The surface covered by this nanobody was a mostly helical face of a bacterial transposase IS30-like HTH domain-containing protein, where greasy and aromatic side chains lie among charged ones. Everything said here about structures and binding comes from computed predictions, not measurements.

Target sequence: MATYPSLVKKRMRTFYRSLNERDRRHYAAIEALKLGHGGIGYISQVLGCDQKTISREITELESDIEPSDPLRKKEEAVNA

Starting nanobody: QVQLVESGGGLVQPGGSLRLSCAASGITGRVLFMGWYRQAPGKQRELVARSYTGRITQYADSVKGRFTISRDNDKSTVYLQMNSLKPEDTAVYYCNIDEFIRARGIVVESWGQGTQVTVSS

Predicted starting complex, target first:
């Protein structure tokens, strides 16, 4: 697994800290998802945020529905 | 397959402005972010700006206050407004999109062909 240079990690931490709590989770999840295998652990280490929080947010991103679209959730449940 | 078409590059004097456009077609997944990178000769490609889903924007320190990223979601177009241009902004500017493909469980990265921006007197 590739590692980021120290300067890149510093820039990521600075950006992360500038975000509100919701946006921090969202940013961390996207960056972890982009890295694939081992990404959750790595991003948790780089940003200093909880792995379970990242994992939970990724699960929402991986769903076939937008977080604010409950009708898609109902449609899929009905078809199942 | 996502296709990205950049436009708006060109030659401009220091202090001038340019607006880059990137039109995306063929998006089938959830867009995680759209952004702009640049590469000058002999240098590594560097992030200029990203627009994450959820209205989060990120800028390189060297362009903060001068460049603004924006999106037109109806047309899947991302823009980069570049003001107060400097010779060091000279580079090929690339549009980029990362999308999450639920059926495959992966993130797919797509790049445009690039558009040249040259800032010289």
């Amino acid at each position: 697994m590739a590692t980021y240079p120290s300067l890149v990690k510093k820039r990521m931490r600075t950006f992360y800290r500038s975000l509100n709590e919701r946006d921090r989770r969202h940013y961390a999840a996207i960056e972890a998802l982009k890295l694939g295998h081992g990404g959750i652990g790595y991003i948790s280490q780089v940003l200093g945020c909880d792995q379970k929080t990242i994992s939970r947010e990724i699960t929402e991103l991986e769903s076939d529905i937008e977080p604010s679209d409950p009708l898609r959730k109902k449609e899929e449940a009905v078809n199942a | 397959q996502v296709q990205l078409v950049e436009s708006g590059g060109g030659l401009v004097q220091p202090g001038g402005s340019l607006r880059l456009s990137c039109a995306a077609s063929g998006i089938t997944g959830r867009v995680l972010f759209m952004g702009w990178y640049r590469q000058a000769p002999g240098k590594q490609r560097e992030l200029v700006a990203r627009s994450y889903t959820g209205r989060i924007t990120q800028y390189a320190d060297s362009v903060k206050g001068r460049f603004t990223i924006s999106r037109d979601n109806d047309k899947s177009t991302v823009y980069l407004q570049m003001n107060s241009l400097k010779p060091e902004d000279t580079a090929v500017y690339y549009c980029n999109i990362d999308e999450f493909i639920r059926a495959r469980g992966i993130v797919v990265e797509s790049w445009g062909q690039g558009t040249q921006v040259t800032v010289s007197s």

Numbering runs sequentially along each chain, not by an antibody scheme, and all mutations were in the binder. At the start, its CDR2 lay against the target's Phe15, His26, Tyr27 and Glu31, CDR1 touched Ile30, Leu33 and Lys34, and CDR3 spanned Leu33, Lys34 and Glu62.

## Design 1

The binder was altered by Ala103 to Arg and Val107 to Thr, both in CDR3, and its predicted grip stayed about the same. Position 103 made no steady contact either way. Threonine, close to valine in shape, still rested against the target's Leu33 and Lys34 in a shifted pose. The starting design remained the best so far.

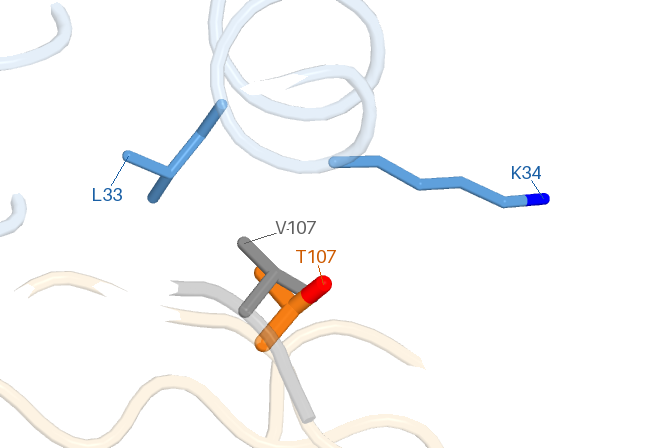
Val107 to Thr beside the target's Leu33 and Lys34, with the old side chain gray, the new one orange and target residues blue. Only one of the repeated predictions is pictured each time, with dashes for its possible hydrogen bonds; the text follows the consensus of the predictions, so the two can differ.

## Design 2

With Thr53 to Val in CDR2 and Val107 to Met, we saw much looser predicted binding. Thr53 had lain against the target's His26 and hydrogen-bonded to it through its own backbone. The variant could not be placed reliably, so a missing hydroxyl at 53 or extra length at 107 were only possible causes. Both were dropped.

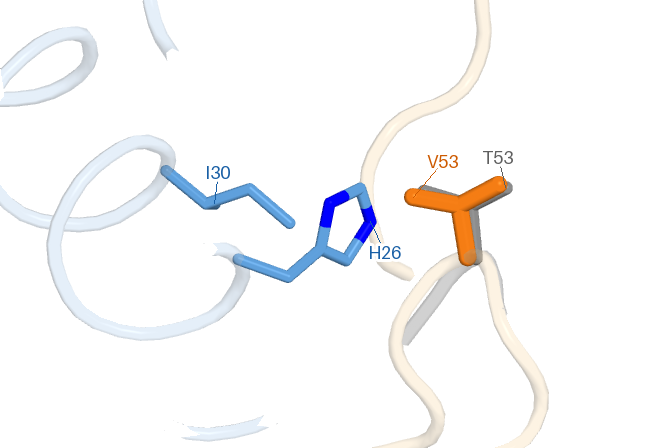
Thr53 to Val, laid onto the earlier pose, near the target's His26 and Ile30.

## Design 3

For Thr53 to Ala with Arg102 to Leu in CDR3, the modelled interface was far worse than that of the best design so far. The old side chains had touched the target's His26 and Glu62 respectively. Both replacements removed polar groups, but no dependable pose emerged to show which mattered, and neither was kept.

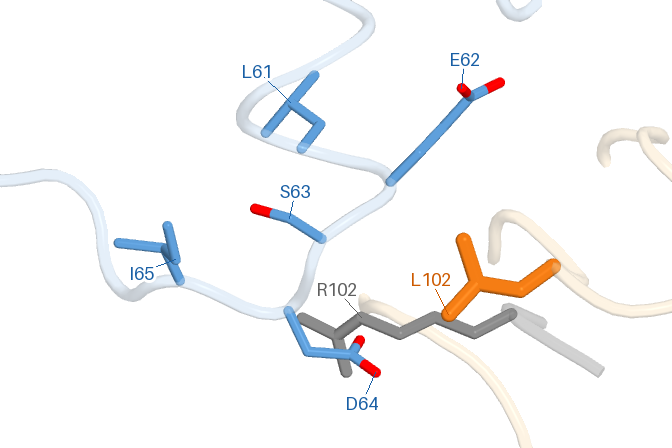
Arg102 to Leu near the target's stretch from Leu61 to Ile65.

## Design 4

Under Gln58 to Phe in CDR2 and Ile106 to Thr in CDR3, interaction with the target was predicted to be favoured. Like the glutamine, Phe58 met the target's Phe15, and an aromatic ring plausibly suited that partner better. The pose shifted, adding packing of the binder's Tyr52 against the target's Glu31, and of Ile56 against the target's Leu19. Position 106 had no steady contact before or after, though an indirect effect was possible. Both mutations were carried forward.

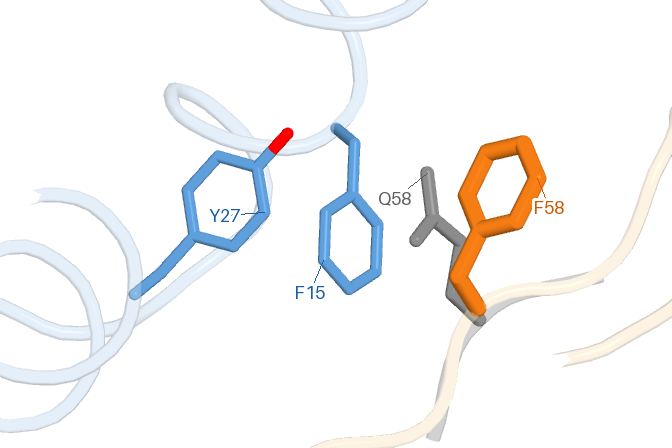
Gln58 to Phe beside the target's Phe15 and Tyr27.

## Design 5

As far as predicted binding went, Gly105 to Arg with Val107 to Thr, both in CDR3, was roughly neutral. Arg105, like the glycine, found no steady partner. Thr107 stayed against the target's Leu33 and traded packing on Lys34 for a hydrogen bond to its backbone. The pose moved, and the binder's Asp98 and Glu109 lost their salt bridges to that lysine. Design 4 stayed the best so far.

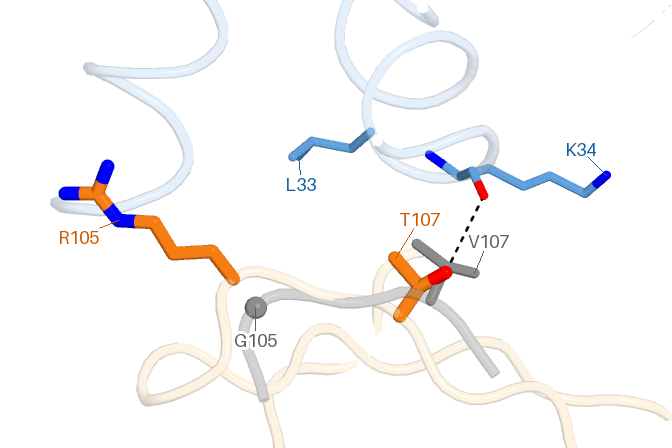
Val107 to Thr and Gly105 to Arg, with the target's Leu33 and Lys34.

## Design 6

Changing Arg30 to Lys in CDR1 and Phe58 to Glu loosened the modelled grip. Arg30 had hydrogen-bonded to the target's backbone at Leu61 and Asp64, whereas lysine touched Leu61 and made a salt bridge with Asp64. Glu58 still reached the target's Phe15, but a carboxylate is a poor companion for a greasy ring. Either change could have been responsible, and both were discarded.

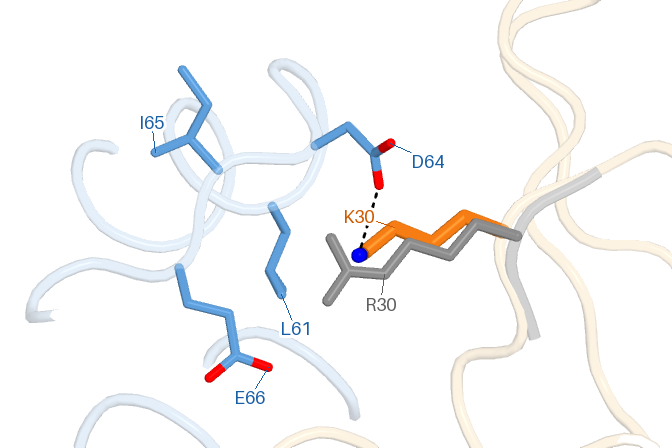
Arg30 to Lys near the target's Leu61, Asp64, Ile65 and Glu66.

## Design 7

Introducing Asp98 to Gly and Gly105 to Arg in CDR3 gave tighter predicted binding. Position 98 gave up its salt bridge to the target's Lys34, while the binder's Glu109 packed against that lysine. Position 105, previously out of contact, now lay along the target's Glu62 and formed a salt bridge with it. The binder's Thr53 also gained a hydrogen bond to the target's His26.

The same arginine had found no partner in design 5, so the flexible Gly98 may have helped the loop deliver it. This became the best design so far.

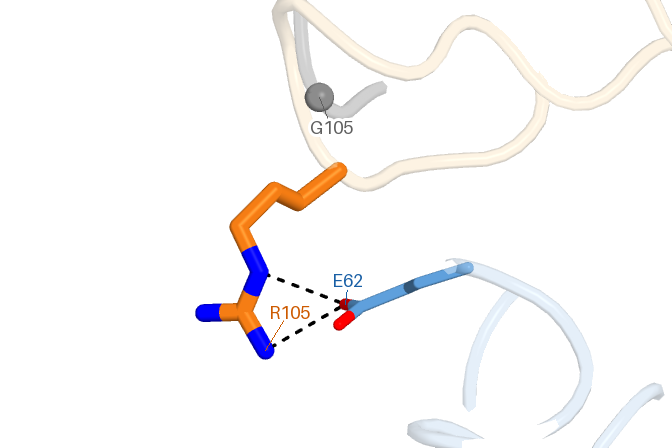
Gly105 to Arg beside the target's Glu62.

## Design 8

With Arg30 to Trp and Tyr52 to Trp, the computed interface was far poorer. Arg30 had bonded to the target's Leu61 backbone and touched Glu66. Tyr52, in CDR2, had nestled against the target's Tyr27, Ile30 and Glu31 and hydrogen-bonded to the glutamate. Tryptophan is bulkier and lacks that hydroxyl, though without a trustworthy pose the cause stayed uncertain. Neither change was retained.

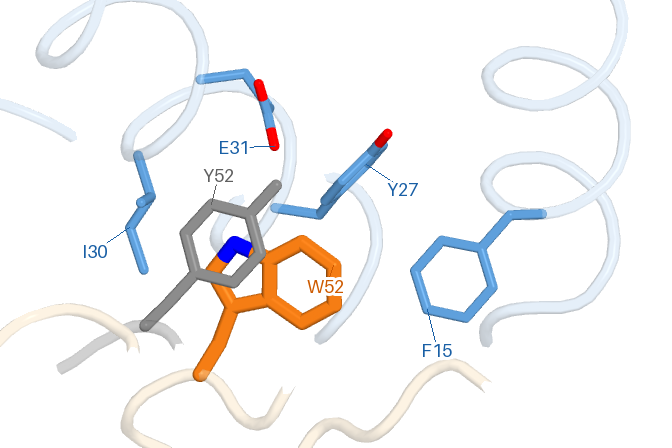
Tyr52 to Trp among the target's Phe15, Tyr27, Ile30 and Glu31.

## Design 9

When Arg30 to Lys and Phe58 to Glu were made on design 7, the predicted interaction was disfavoured. Lys30 touched only the target's Ile65, losing arginine's bond to the Leu61 backbone. Glu58 stayed by the target's Phe15 and gained a salt bridge to Arg11, but also sat near the like-charged Glu31, which may have offset the gain. As in design 6, the binder's Tyr52 stopped packing against Glu31, and the pair was dropped.

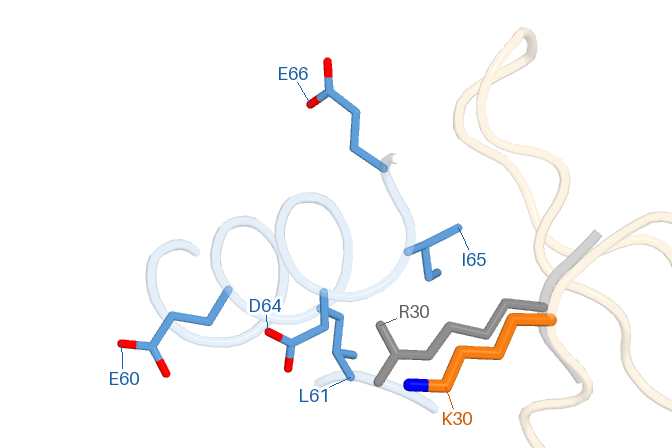
Arg30 to Lys near the target's Leu61, Asp64 and Ile65.

## Design 10

Arg50 to Lys with Gly54 to Ser, both in CDR2, was detrimental to modelled binding. Lysine kept the salt bridge to the target's Glu31 but no longer packed against Lys34. Ser54 lost the backbone hydrogen bond that glycine had made to the target's Arg22. The pose shifted, and the binder's Thr53 lost both hydrogen bonds to the target's His26. Glycine may have allowed a loop shape that serine disfavours. Design 7 was retained.

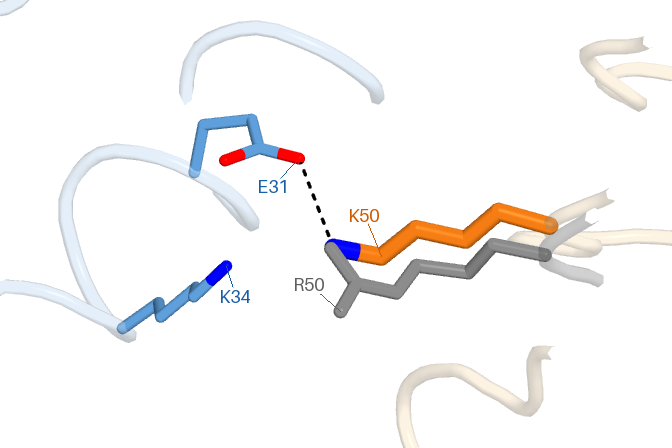
Arg50 to Lys beside the target's Glu31 and Lys34.

## Design 11

The binder was altered by Thr53 to Leu and Gly54 to Thr, and its predicted hold weakened. Leu53 lost both hydrogen bonds to the target's His26 and only grazed Ile30. Thr54 leaned on His26 but lacked glycine's bond to the target's Arg22. This part of CDR2 seemed to need small residues and polar contacts more than extra bulk. Neither mutation was kept.

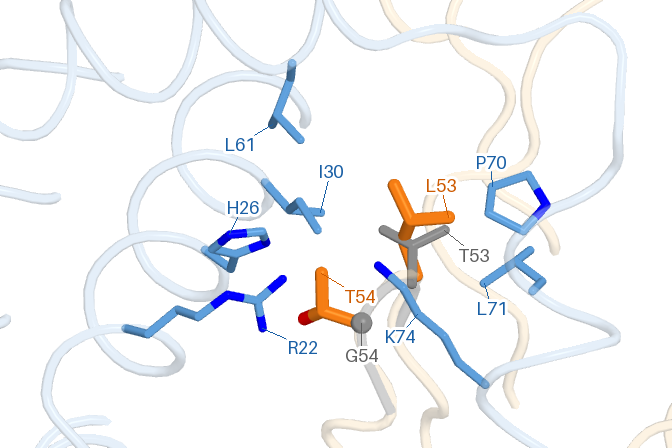
Thr53 to Leu and Gly54 to Thr near the target's Arg22, His26 and Ile30, with the old binder laid onto the new pose.

## Design 12

With Tyr52 to Ser and Phe100 to Leu in CDR3, we saw far looser computed binding. Serine gave up tyrosine's contacts with the target's Tyr27, Ile30 and Glu31 and bonded to His26 instead, while the binder's Thr53 lost its own bonds to that histidine in the shifted pose. Leu100 kept phenylalanine's partners, the target's Leu33 and Glu62, so position 52 was the likelier cause. Both were dropped.

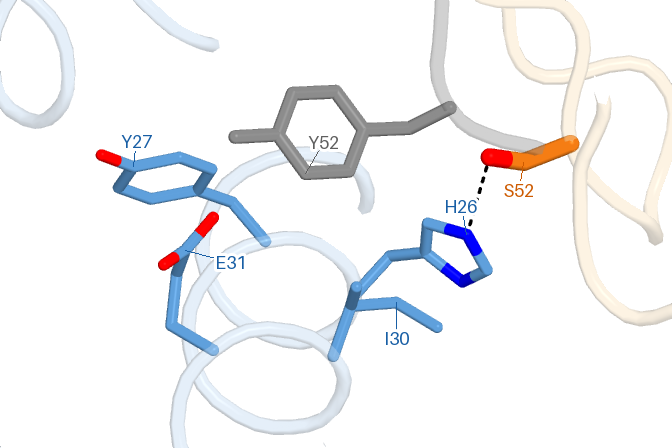
Tyr52 to Ser with the target's His26, Tyr27, Ile30 and Glu31.

## Design 13

For Ile56 to Gln and Phe58 to Lys in CDR2, the predicted interface was much worse than that of the best design so far, and no reliable pose was found. Ile56 had nestled among the target's Phe15, Leu19, Asp23 and His26, with Phe58 also covering Phe15. Two polar side chains probably suited this largely greasy patch badly, and they were not kept.

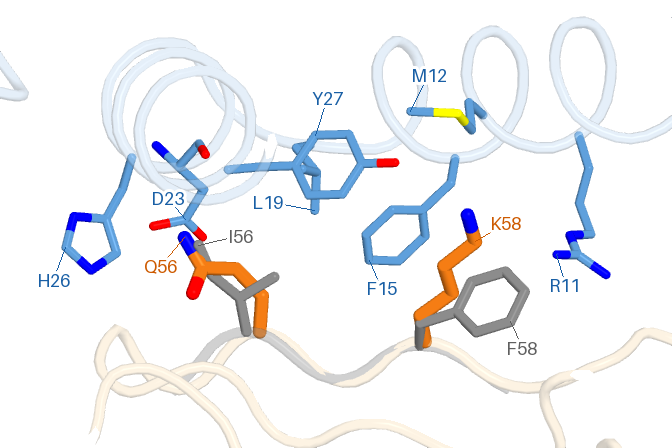
Ile56 to Gln and Phe58 to Lys, laid onto the earlier pose, near the target's Arg11, Phe15, Leu19 and His26.

## Design 14

Under Leu32 to Val in CDR1 and Tyr52 to Leu, the modelled interaction was strongly disfavoured. Val32 still touched the target's Ile30, as leucine had. In a shifted pose, Leu52 kept the target's Tyr27 and Ile30 but lost both the packing and the hydrogen bond with Glu31, suggesting that hydrophobic contact alone was not enough here. Design 7 stayed the best so far.

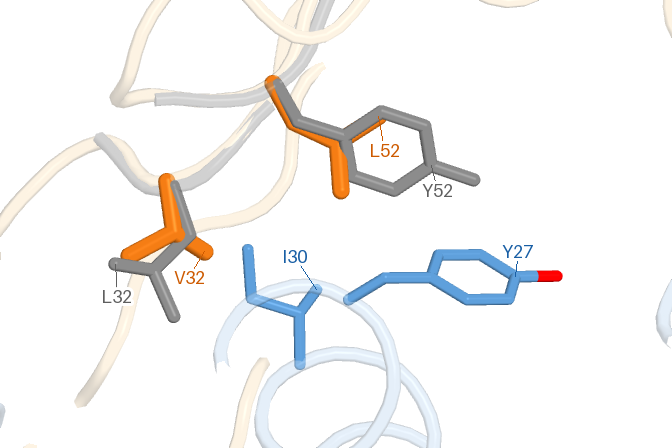
Tyr52 to Leu and Leu32 to Val beside the target's Tyr27 and Ile30, with the old binder laid onto the new pose.

## Design 15

For predicted binding, Met34 to Trp in CDR1 with Phe100 to Tyr was beneficial. Tyr100 preserved the ring's packing against the target's Leu33 and Glu62 and added a hydrogen bond to that glutamate, as its new hydroxyl allowed. The binder's Thr53 and Arg55 gained packing against the target's His26, although Thr53 lost its backbone bond. Position 34 made no steady target contact either way, but may have influenced the loops, so tyrosine could not take sole credit. Both mutations were carried forward.

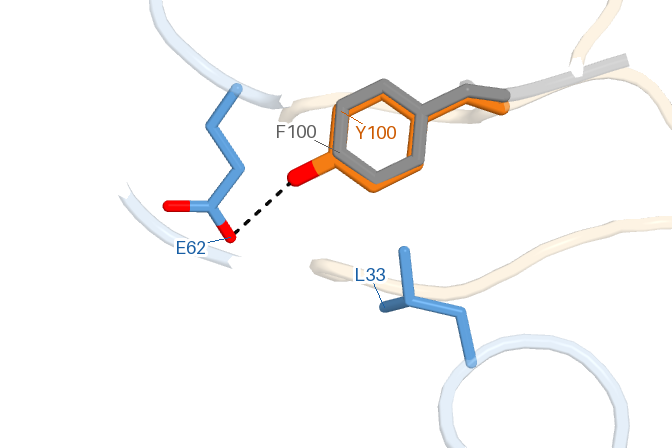
Phe100 to Tyr beside the target's Leu33 and Glu62.

## Design 16

Changing Arg30 to Tyr and Tyr52 to Lys greatly loosened the predicted grip, leaving no credible pose. Arg30 had held the target's Leu61 backbone and formed a salt bridge with Asp64, which uncharged tyrosine cannot do. Lysine might in principle pair with the target's Glu31, but lacks the ring that had covered Tyr27 and Ile30. Neither change was kept.

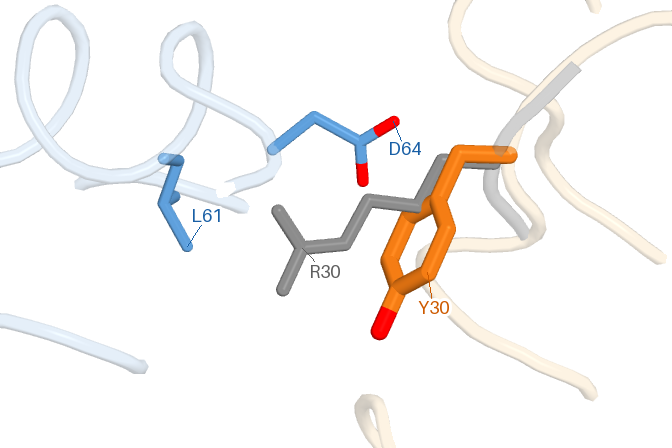
Arg30 to Tyr, laid onto the earlier pose, near the target's Leu61 and Asp64.

## Design 17

Introducing Tyr52 to Leu and Tyr100 to Pro gave much weaker modelled binding. Leu52 again touched the target's Tyr27 and Ile30 but missed Glu31. Pro100 still touched the target's Glu62 but lost the hydrogen bond and the contact with Leu33. The binder's Glu109 also let go of the target's Lys34, perhaps because proline reshaped CDR3. Both were discarded.

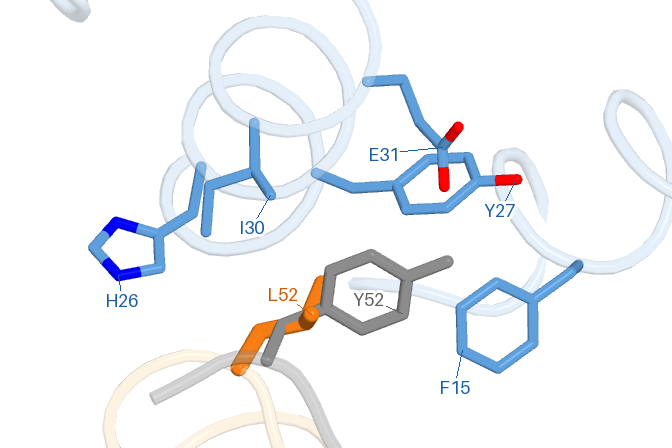
Tyr52 to Leu near the target's Tyr27, Ile30 and Glu31.

## What this target wants

The best design overall was design 15, carrying Met34 to Trp, Gln58 to Phe, Asp98 to Gly, Phe100 to Tyr, Gly105 to Arg and Ile106 to Thr. Its interface was confidently modelled, and it was predicted to bind far better than the start.

Final nanobody: QVQLVESGGGLVQPGGSLRLSCAASGITGRVLFWGWYRQAPGKQRELVARSYTGRITFYADSVKGRFTISRDNDKSTVYLQMNSLKPEDTAVYYCNIGEYIRARRTVVESWGQGTQVTVSS

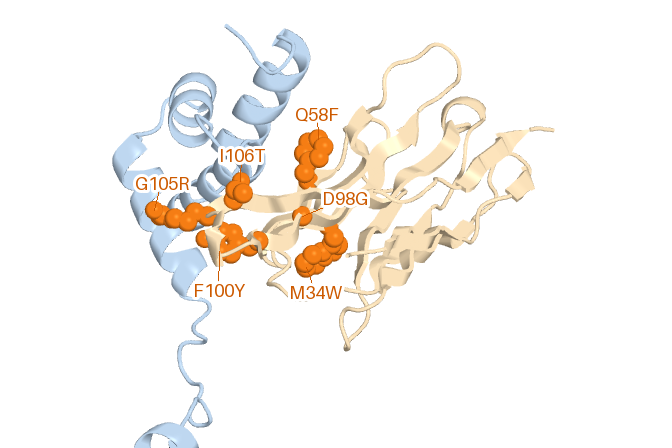
The final complex, with the target pale blue, the binder pale orange and side chains that differ from the start as orange spheres.

The predictions favoured a CDR2 built around Tyr52, whose ring covered the target's Tyr27 and Ile30 while its hydroxyl suited Glu31. Every design that replaced it fared far worse, though each carried a second mutation. Around it, they favoured Arg50 for the target's Glu31, small polar Thr53 for His26, glycine at 54, and hydrophobic Ile56 and Phe58 over the patch around the target's Phe15.

Elsewhere they favoured matching the target's charges: the binder's Arg30 with Asp64, Tyr100 and Arg105 with Glu62 (alongside glycine at 98), and Glu109 with Lys34. Position 107, against the target's Leu33, tolerated valine or threonine.

Judging from these paired mutations, the things to avoid were charged side chains at 58, nonpolar ones at 53, anything larger than glycine at 54, and replacing Arg30 or Tyr52. A salt bridge alone was no guarantee, since one improved design gave one up and poorer designs gained them.